The target is a thermonuclease family protein from Roseobacteraceae.

Target sequence: MVDGDTLWLGRIKVRLNGIDAPERGQPRFAAATRALRDVTRGQVVTRRLNGEKSYDRYIGSCFVGSVDVAAFVIASGNALDCARYSGGRYRSLETQEARRYITQAPYC

Starting minibinder: QRRRLDELERRLLELLERGDSDSSVVARAIRAMFREARRNGKTLEQAAGKVINFFQVFQRSGRPVKFRDPDGRELDFSEFAKLLAELVRELQ

Computed backbone of the complex, before any changes:
């Protein structure tokens, strides 16, 4: 597990599109990493890659059954919607706690 | 209000425990949302609204979550939303 918005799926790294999780050294980094680990741990993860790459990462969405894992991380208070890339898809799921403690990346 | 949130959470989880193959992950999401609601003093309406918003994301992605009533009959999203509204009114 890399962090709250990036995960290993076999031999590839997938960056979850449209989500902004805390970076290492920021508040809630460990909690966000755990949230992504908890929703994917021991589960079959389906990926939907959008054809974009960022250096060593593929960009896309990941699902456990019906559950969008980015939506889970955001709804649990551990990340913010990144509207530049999501079009606002997850904004209604944000929590007061996440907005209080997470500084959004400037590219969102 | 916390007691009412606990009861709403309990009732929602009952609808999922008879459900599909991913009910344990959906249950984790519901528990996380209700933990946040309790922590931040949310009303029953606010907690229910968050649940609706959460599952609407999956509808838009073509991956609707399946809900079942206590008799095991599958509910579509509209039926689920009505049932959730009824639960909120009941617990007010």
């Amino acid at each position: 597990m890399v962090d709250g918005d990036t995960l290993w799926l076999g031999r590839i790294k997938v960056r979850l599109n449209g989500i902004d999780a805390p970076e290492r050294g920021q508040p809630r980094f460990a909690a966000a990493t755990r949230a992504l680990r908890d929703v994917t741990r021991g589960q079959v993860v389906t990926r939907r890659l959008n054809g974009e790459k960022s250096y060593d990462r593929y960009i896309g969405s990941c699902f456990v059954g019906s559950v969008d894992v980015a939506a889970f991380v955001i709804a649990s208070g551990n990340a913010l919607d990144c509207a530049r890339y999501s079009g606002g898809r997850y904004r209604s799921l944000e929590t007061q706690e996440a907005r209080r403690y997470i500084t959004q990346a400037p590219y969102c | 209000q916390r007691r009412r949130l606990d009861e709403l959470e309990r009732r929602l989880l009952e609808l999922l425990e008879r459900g599909d193959s991913d009910s344990s992950v959906v249950a984790r999401a519901i528990r996380a949302m209700f933990r946040e609601a309790r922590r931040n003093g949310k009303t029953l309406e606010q907690a229910a609204g968050k649940v609706i918003n959460f599952f609407q994301v999956f509808q838009r992605s073509g991956r609707p979550v399946k809900f079942r009533d206590p008799d095991g009959r599958e509910l579509d999203f509209s039926e689920f939303a009505k049932l959730l509204a009824e639960l909120v009114r009941e617990l007010q």

Every structure and effect described here is a computed prediction about the interface, not a measurement.

The first mutant changes binder Asn40 to Asp in helix 2, where the asparagine only grazes target Gln96. Predicted binding is improved, and this becomes the working design. Asp40 rests against Gln96 and hydrogen-bonds to its backbone, while binder Glu36 gains contact with target Ser76 and Gly77, suggesting a better-seated helix.

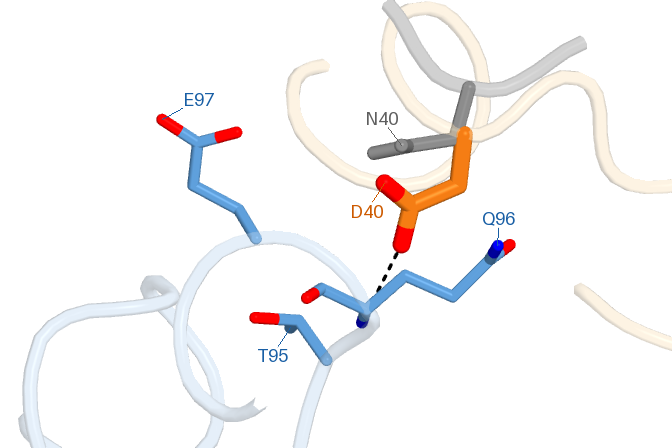
Asn40 to Asp near target Thr95, Gln96 and Glu97, with the old side chain gray, the new one orange and target residues blue. These views use one predicted model apiece and draw its polar contacts as dashes; the text follows the consensus of the predictions, so the two can differ.

Binder Val25 to Pro replaces a helix 2 residue lying against target Gln43, Val64 and Val67. Predicted binding is greatly reduced, and no reliable pose emerges. Proline lacks a backbone amide hydrogen and probably disturbs the helix where it meets this largely nonpolar patch.

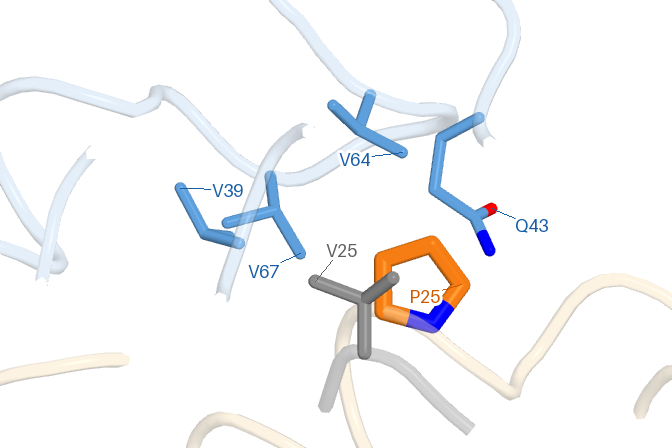
Val25 to Pro near target Val39, Gln43, Val64 and Val67.

The next mutant pairs binder Ser21 to Asp in helix 2 with Lys42 to Arg in a loop; the original residues lightly touch target Gln43 and Gln96, respectively. The pair sharply reduces predicted binding and leaves the binder's placement uncertain. Such marginal contacts do not explain the loss, and neither mutation can be singled out.

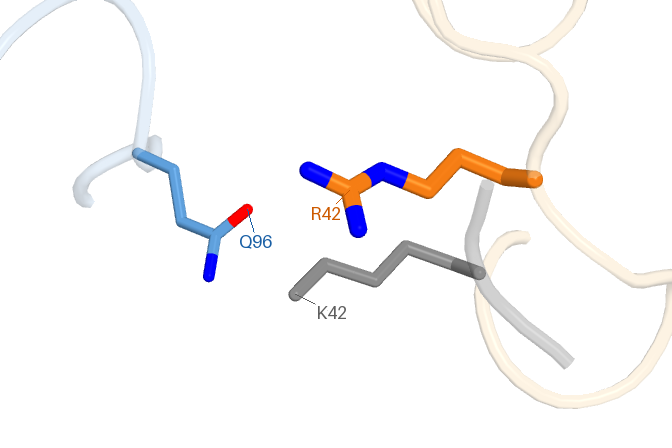
Lys42 to Arg beside target Gln96.

Binder Met33 to Ser shortens a helix 2 side chain that meets target Ala75. Predicted binding is reduced. Serine makes no consistent target contact and the pose shifts, so methionine's nonpolar bulk may help hold the helix in position.

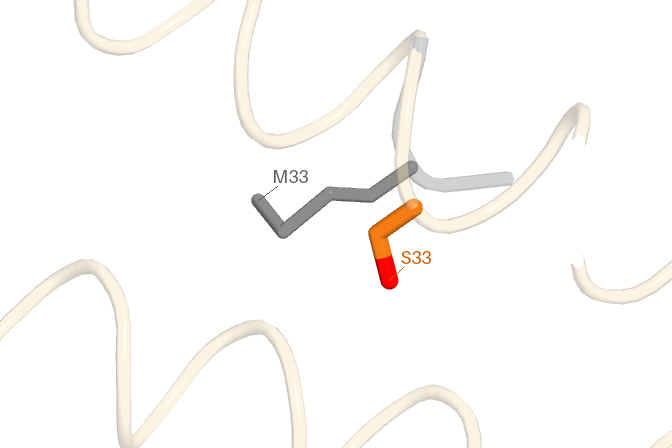
Met33 to Ser, with the old binder laid onto the new pose and no target residue near enough to draw.

In binder helix 3, Asn53 to Ala accompanies Ser61 to Glu. Asn53 contacts target Ser92, while Ser61 touches target Phe63 and shares a backbone hydrogen bond with target Arg48. Predicted binding improves, and both mutations are kept. Ala53 only brushes target Ser92 and Leu93, whereas Glu61 forms salt bridges with target Arg48 and Arg89. These plausibly outweigh repulsion from nearby target Asp68, although alanine's preference for helices may also contribute.

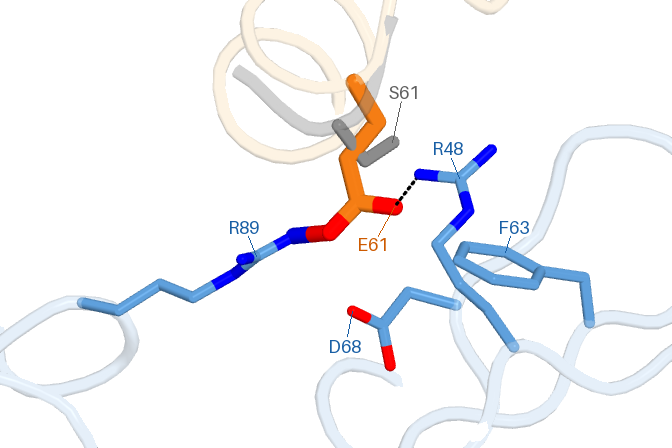
Ser61 to Glu among target Arg48, Phe63, Asp68 and Arg89.

Binder Lys50 to Glu reverses a charge in helix 3, where lysine lies along target Leu93 and hydrogen-bonds to the backbone of target Glu94. Predicted binding is strongly reduced, with no dependable pose. Glutamate cannot donate that hydrogen bond and may also be repelled by Glu94.

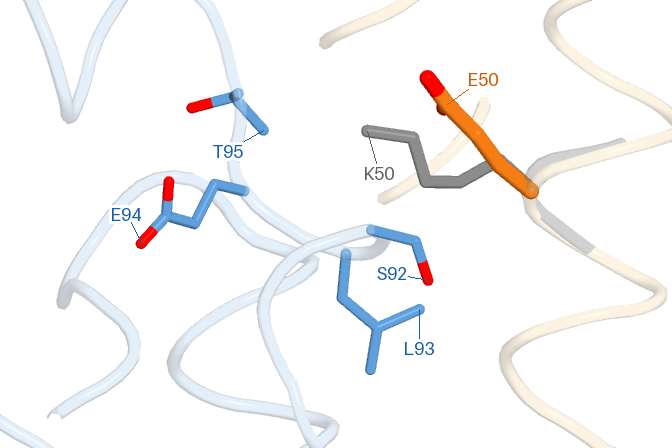
Lys50 to Glu, laid onto the earlier pose beside target Ser92, Leu93, Glu94 and Thr95.

Binder Phe58 to His exchanges the helix 3 ring that sits against target Ser66, Val67 and Asp68. This improves predicted binding and joins the working design. Histidine keeps the Val67 and Asp68 contacts and adds a hydrogen bond to the Asp68 backbone. A polar ring seems to suit this loop, even though binder Phe54 loses contact with target Phe72 and Ala75.

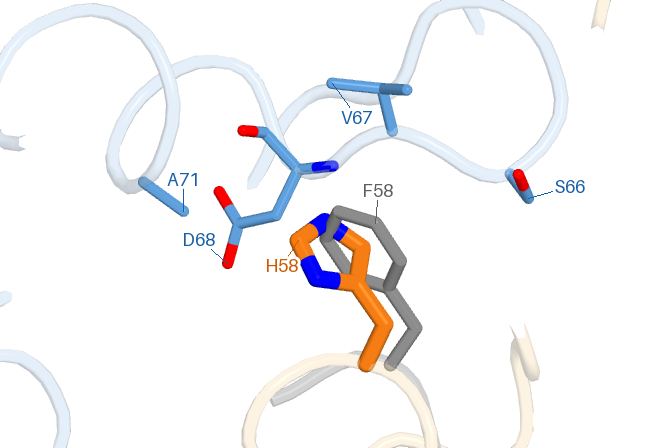
Phe58 to His near target Ser66, Val67, Asp68 and Ala71.

Binder Ala29 to Pro alters a helix 2 residue that touches target Phe72. The result is a large reduction in predicted binding. Proline reaches target Val67 as well as Phe72, but binder Asp40 loses its hydrogen bond to target Gln96. Added bulk or a distorted backbone could be displacing the helix.

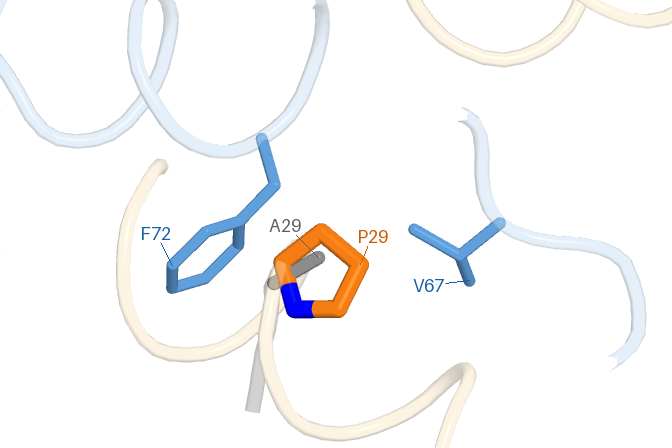
Ala29 to Pro beside target Val67 and Phe72.

Binder Ala29 to Val puts a branched side chain at the same site against target Phe72. Predicted binding is again greatly reduced. Valine also reaches target Val67, while binder Ala32 loses contact with target Ser76 and binder Asp40 no longer rests against target Gln96. Both replacements suggest that the helices meet too closely here for much more than a methyl group.

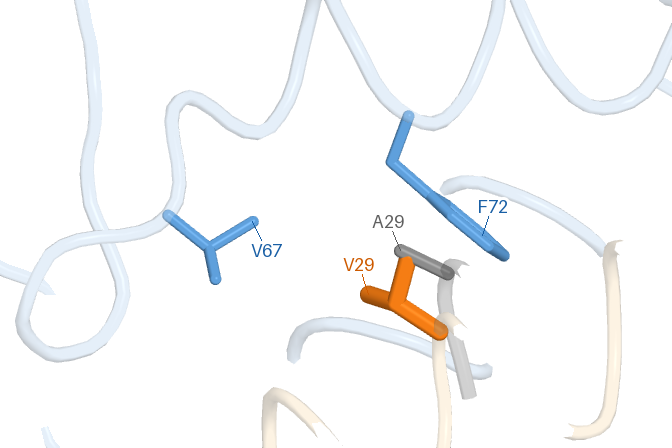
Ala29 to Val beside target Val67 and Phe72.

Another mutant combines binder Arg39 to His with Arg63 to Leu. Arg39, in helix 2, forms a salt bridge with target Glu97 near target Arg28; the loop residue Arg63 touches target Phe63 near target Arg48. Together they reduce predicted binding. His39 hydrogen-bonds to Glu97 and Leu63 retains the Phe63 contact. Losing the salt bridge may cost more than relieving the like charges gains, but the mutations are not tested separately.

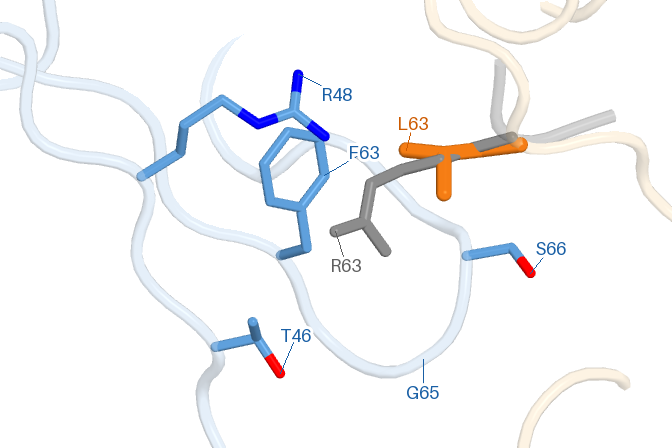
Arg63 to Leu near target Arg48, Phe63 and Ser66.

Binder Arg35 to Tyr and Asp40 to Tyr both fall in helix 2. Arg35 skims target Ser76, while Asp40 bonds to the backbone of target Gln96 near target Glu97. Predicted binding is essentially unchanged, and neither is kept. Tyr35 finds no stable partner; Tyr40 lies against Gln96 and Glu97 and hydrogen-bonds to the latter, perhaps trading one interaction for a comparable one.

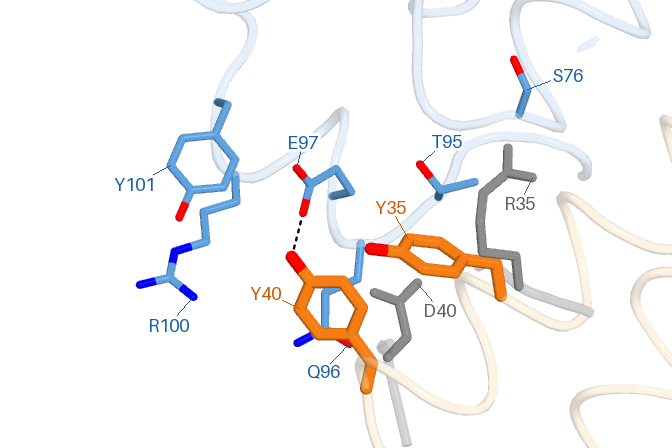
Arg35 to Tyr and Asp40 to Tyr, with target Ser76, Gln96 and Glu97 among the residues drawn.

In binder helix 3, Phe54 to Ser comes with Glu61 to Met. Phe54 nestles against target Ala71 and Leu93, and Glu61 pairs with target Arg89 beside target Asp68. Predicted binding is much reduced, and the binder cannot be placed reliably. Removing a large hydrophobic side chain is a plausible cause, though the salt bridge is removed at the same time.

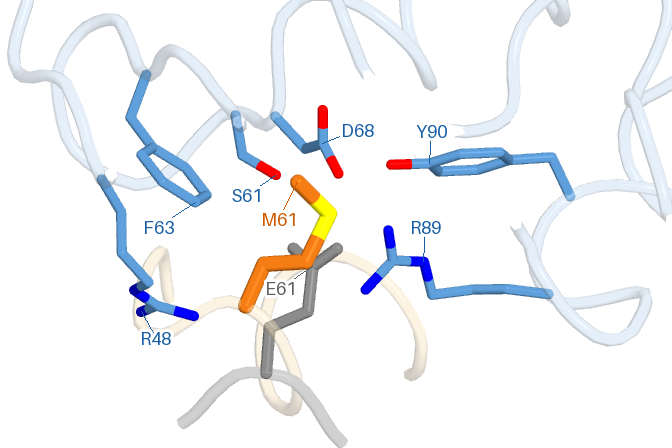
Glu61 to Met, laid onto the earlier pose near target Arg48, Phe63, Asp68 and Arg89.

Binder Val26 to Gly is combined with Glu61 to Leu. Val26, in helix 2, makes glancing contact with target Ser66 and Val67, and Glu61 has its salt bridge to target Arg89. This mutant shows greatly reduced predicted binding and no trustworthy pose. Glycine may loosen the helix, but this pair alone cannot separate that effect from the lost charge.

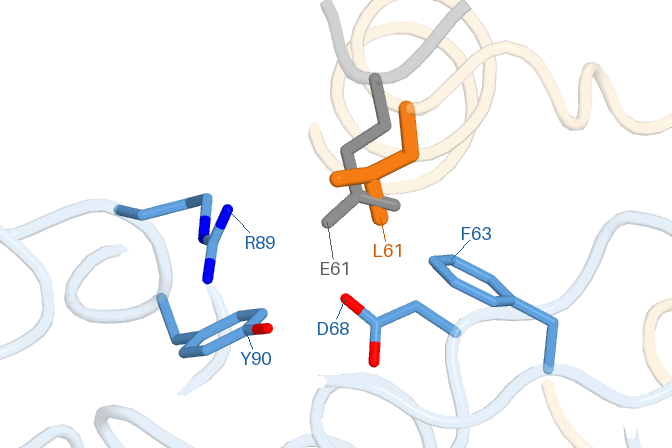
Glu61 to Leu, laid onto the earlier pose near target Phe63, Asp68, Arg89 and Tyr90.

Binder Arg63 to Lys changes the loop residue that touches target Phe63 near target Arg48. Predicted binding stays about the same, so arginine remains. Lysine adds contact with target Ser66 but preserves both the Phe63 contact and the positive charge near Arg48, which probably explains the similarity.

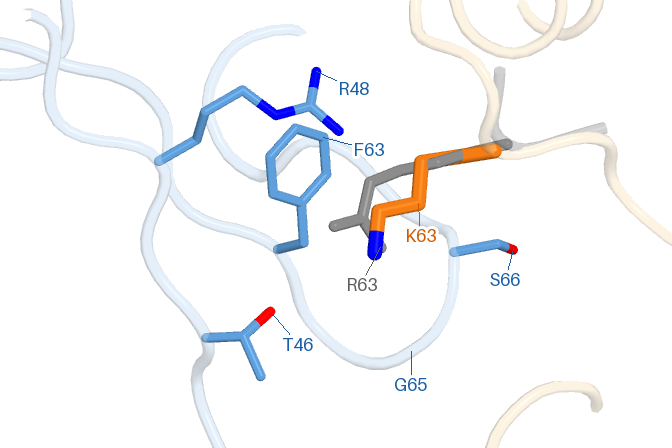
Arg63 to Lys near target Arg48, Phe63 and Ser66.

A triple mutant changes binder Arg28 to Ile, Arg39 to Glu and Arg63 to Tyr. These arginines respectively hydrogen-bond to the backbone of target Asp38, pair with target Glu97 and touch target Phe63. Predicted binding is sharply reduced. Ile28 meets target Phe72, and Tyr63 hydrogen-bonds to target Arg48 while keeping the Phe63 contact, but Glu39 now faces the like-charged Glu97. That repulsion is a likely contributor, although it is not isolated.

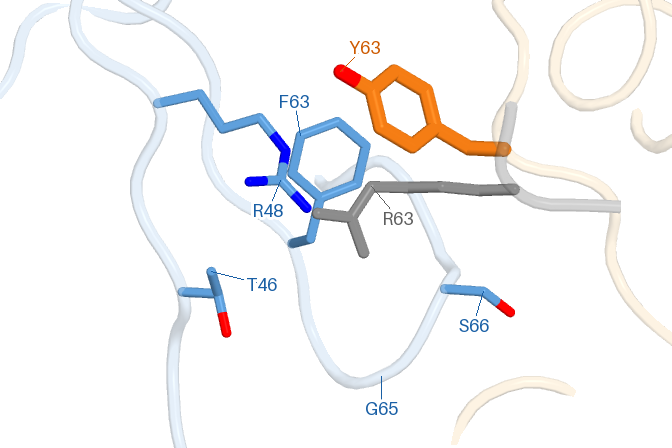
Arg63 to Tyr near target Arg48, Phe63 and Ser66.

Binder Arg28 to Leu, made alone, replaces the helix 2 residue bonded to the backbone of target Asp38. Predicted binding is improved, and leucine enters the working design. It settles against target Val39 and Phe72, and binder Ala32 now reaches Phe72 too. Covering this hydrophobic surface appears to be worth more than the hydrogen bond.

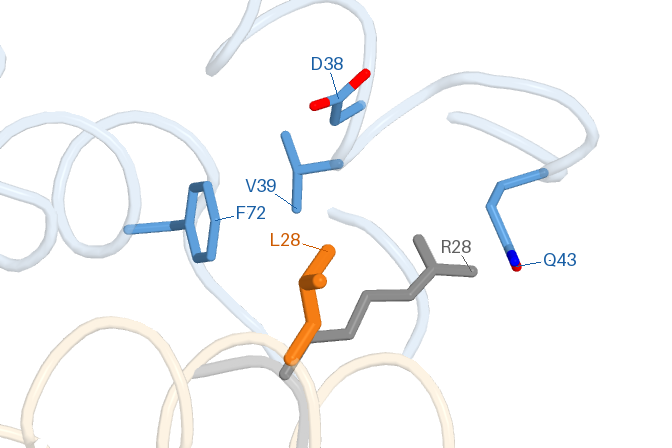
Arg28 to Leu near target Asp38, Val39, Gln43 and Phe72.

Binder Ala32 to Arg, Glu61 to Leu and Arg63 to Ser are made together. Ala32, in helix 2, touches target Phe72 and Ser76; Glu61 sits between target Asp68 and Arg89; and Arg63 contacts target Phe63. The combination improves predicted binding, and all three are kept. Arg32 retains alanine's contacts and adds a salt bridge to target Asp38, although binder Arg39 loses its bridge to target Glu97. Leu61 lies against Asp68 and Arg89 without charge repulsion. Ser63 keeps the Phe63 contact, hydrogen-bonds to the backbone of target Ser66 and removes a positive charge near target Arg48. Any of these may help. That Leu61 is tolerated here also points toward Gly26 as the problem in the earlier pair.

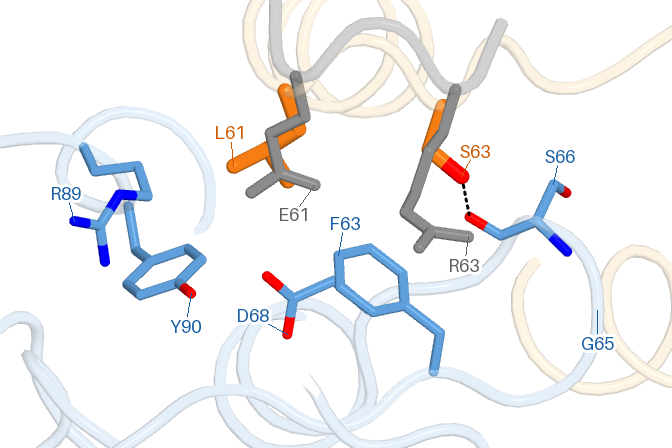
Glu61 to Leu and Arg63 to Ser near target Phe63, Ser66, Asp68 and Arg89.

This mutant is the best design overall, with a confidently modelled interface and predicted binding greatly improved over the start. It carries Arg28 to Leu, Ala32 to Arg, Asn40 to Asp, Asn53 to Ala, Phe58 to His, Ser61 to Leu and Arg63 to Ser.

Final sequence: QRRRLDELERRLLELLERGDSDSSVVALAIRRMFREARRDGKTLEQAAGKVIAFFQVHQRLGSPVKFRDPDGRELDFSEFAKLLAELVRELQ

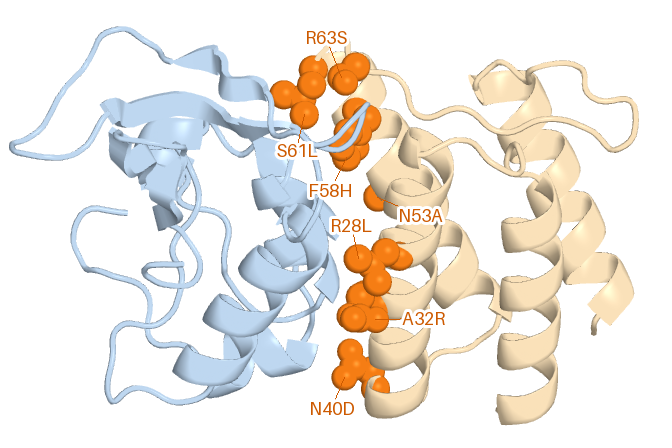
The final complex, with the target pale blue, the binder pale orange and side chains that differ from the start as orange spheres.

The predictions favor a binder whose helices 2 and 3 present a nonpolar center: Val25 against target Val64 and Val67, Leu28 and a small Ala29 against target Phe72, Met33 against target Ala75, and probably Phe54 against target Ala71 and Leu93. Around it, they favor side chains that hydrogen-bond to the target's backbone, notably binder Lys50 and His58. At binder position 40, aspartate is preferred to asparagine, though its backbone bond does not persist in the final model. Binder Arg32 near target Asp38, with uncharged Leu61 and Ser63, is supported only as a group.

The predictions disfavor proline at binder positions 25 and 29, extra bulk at 29, serine at 33 and a negative charge at 50. Less certainly, because the evidence comes from combined mutations, they also argue against glycine at 26, a small polar residue at 54 and an acidic residue at 39 facing target Glu97.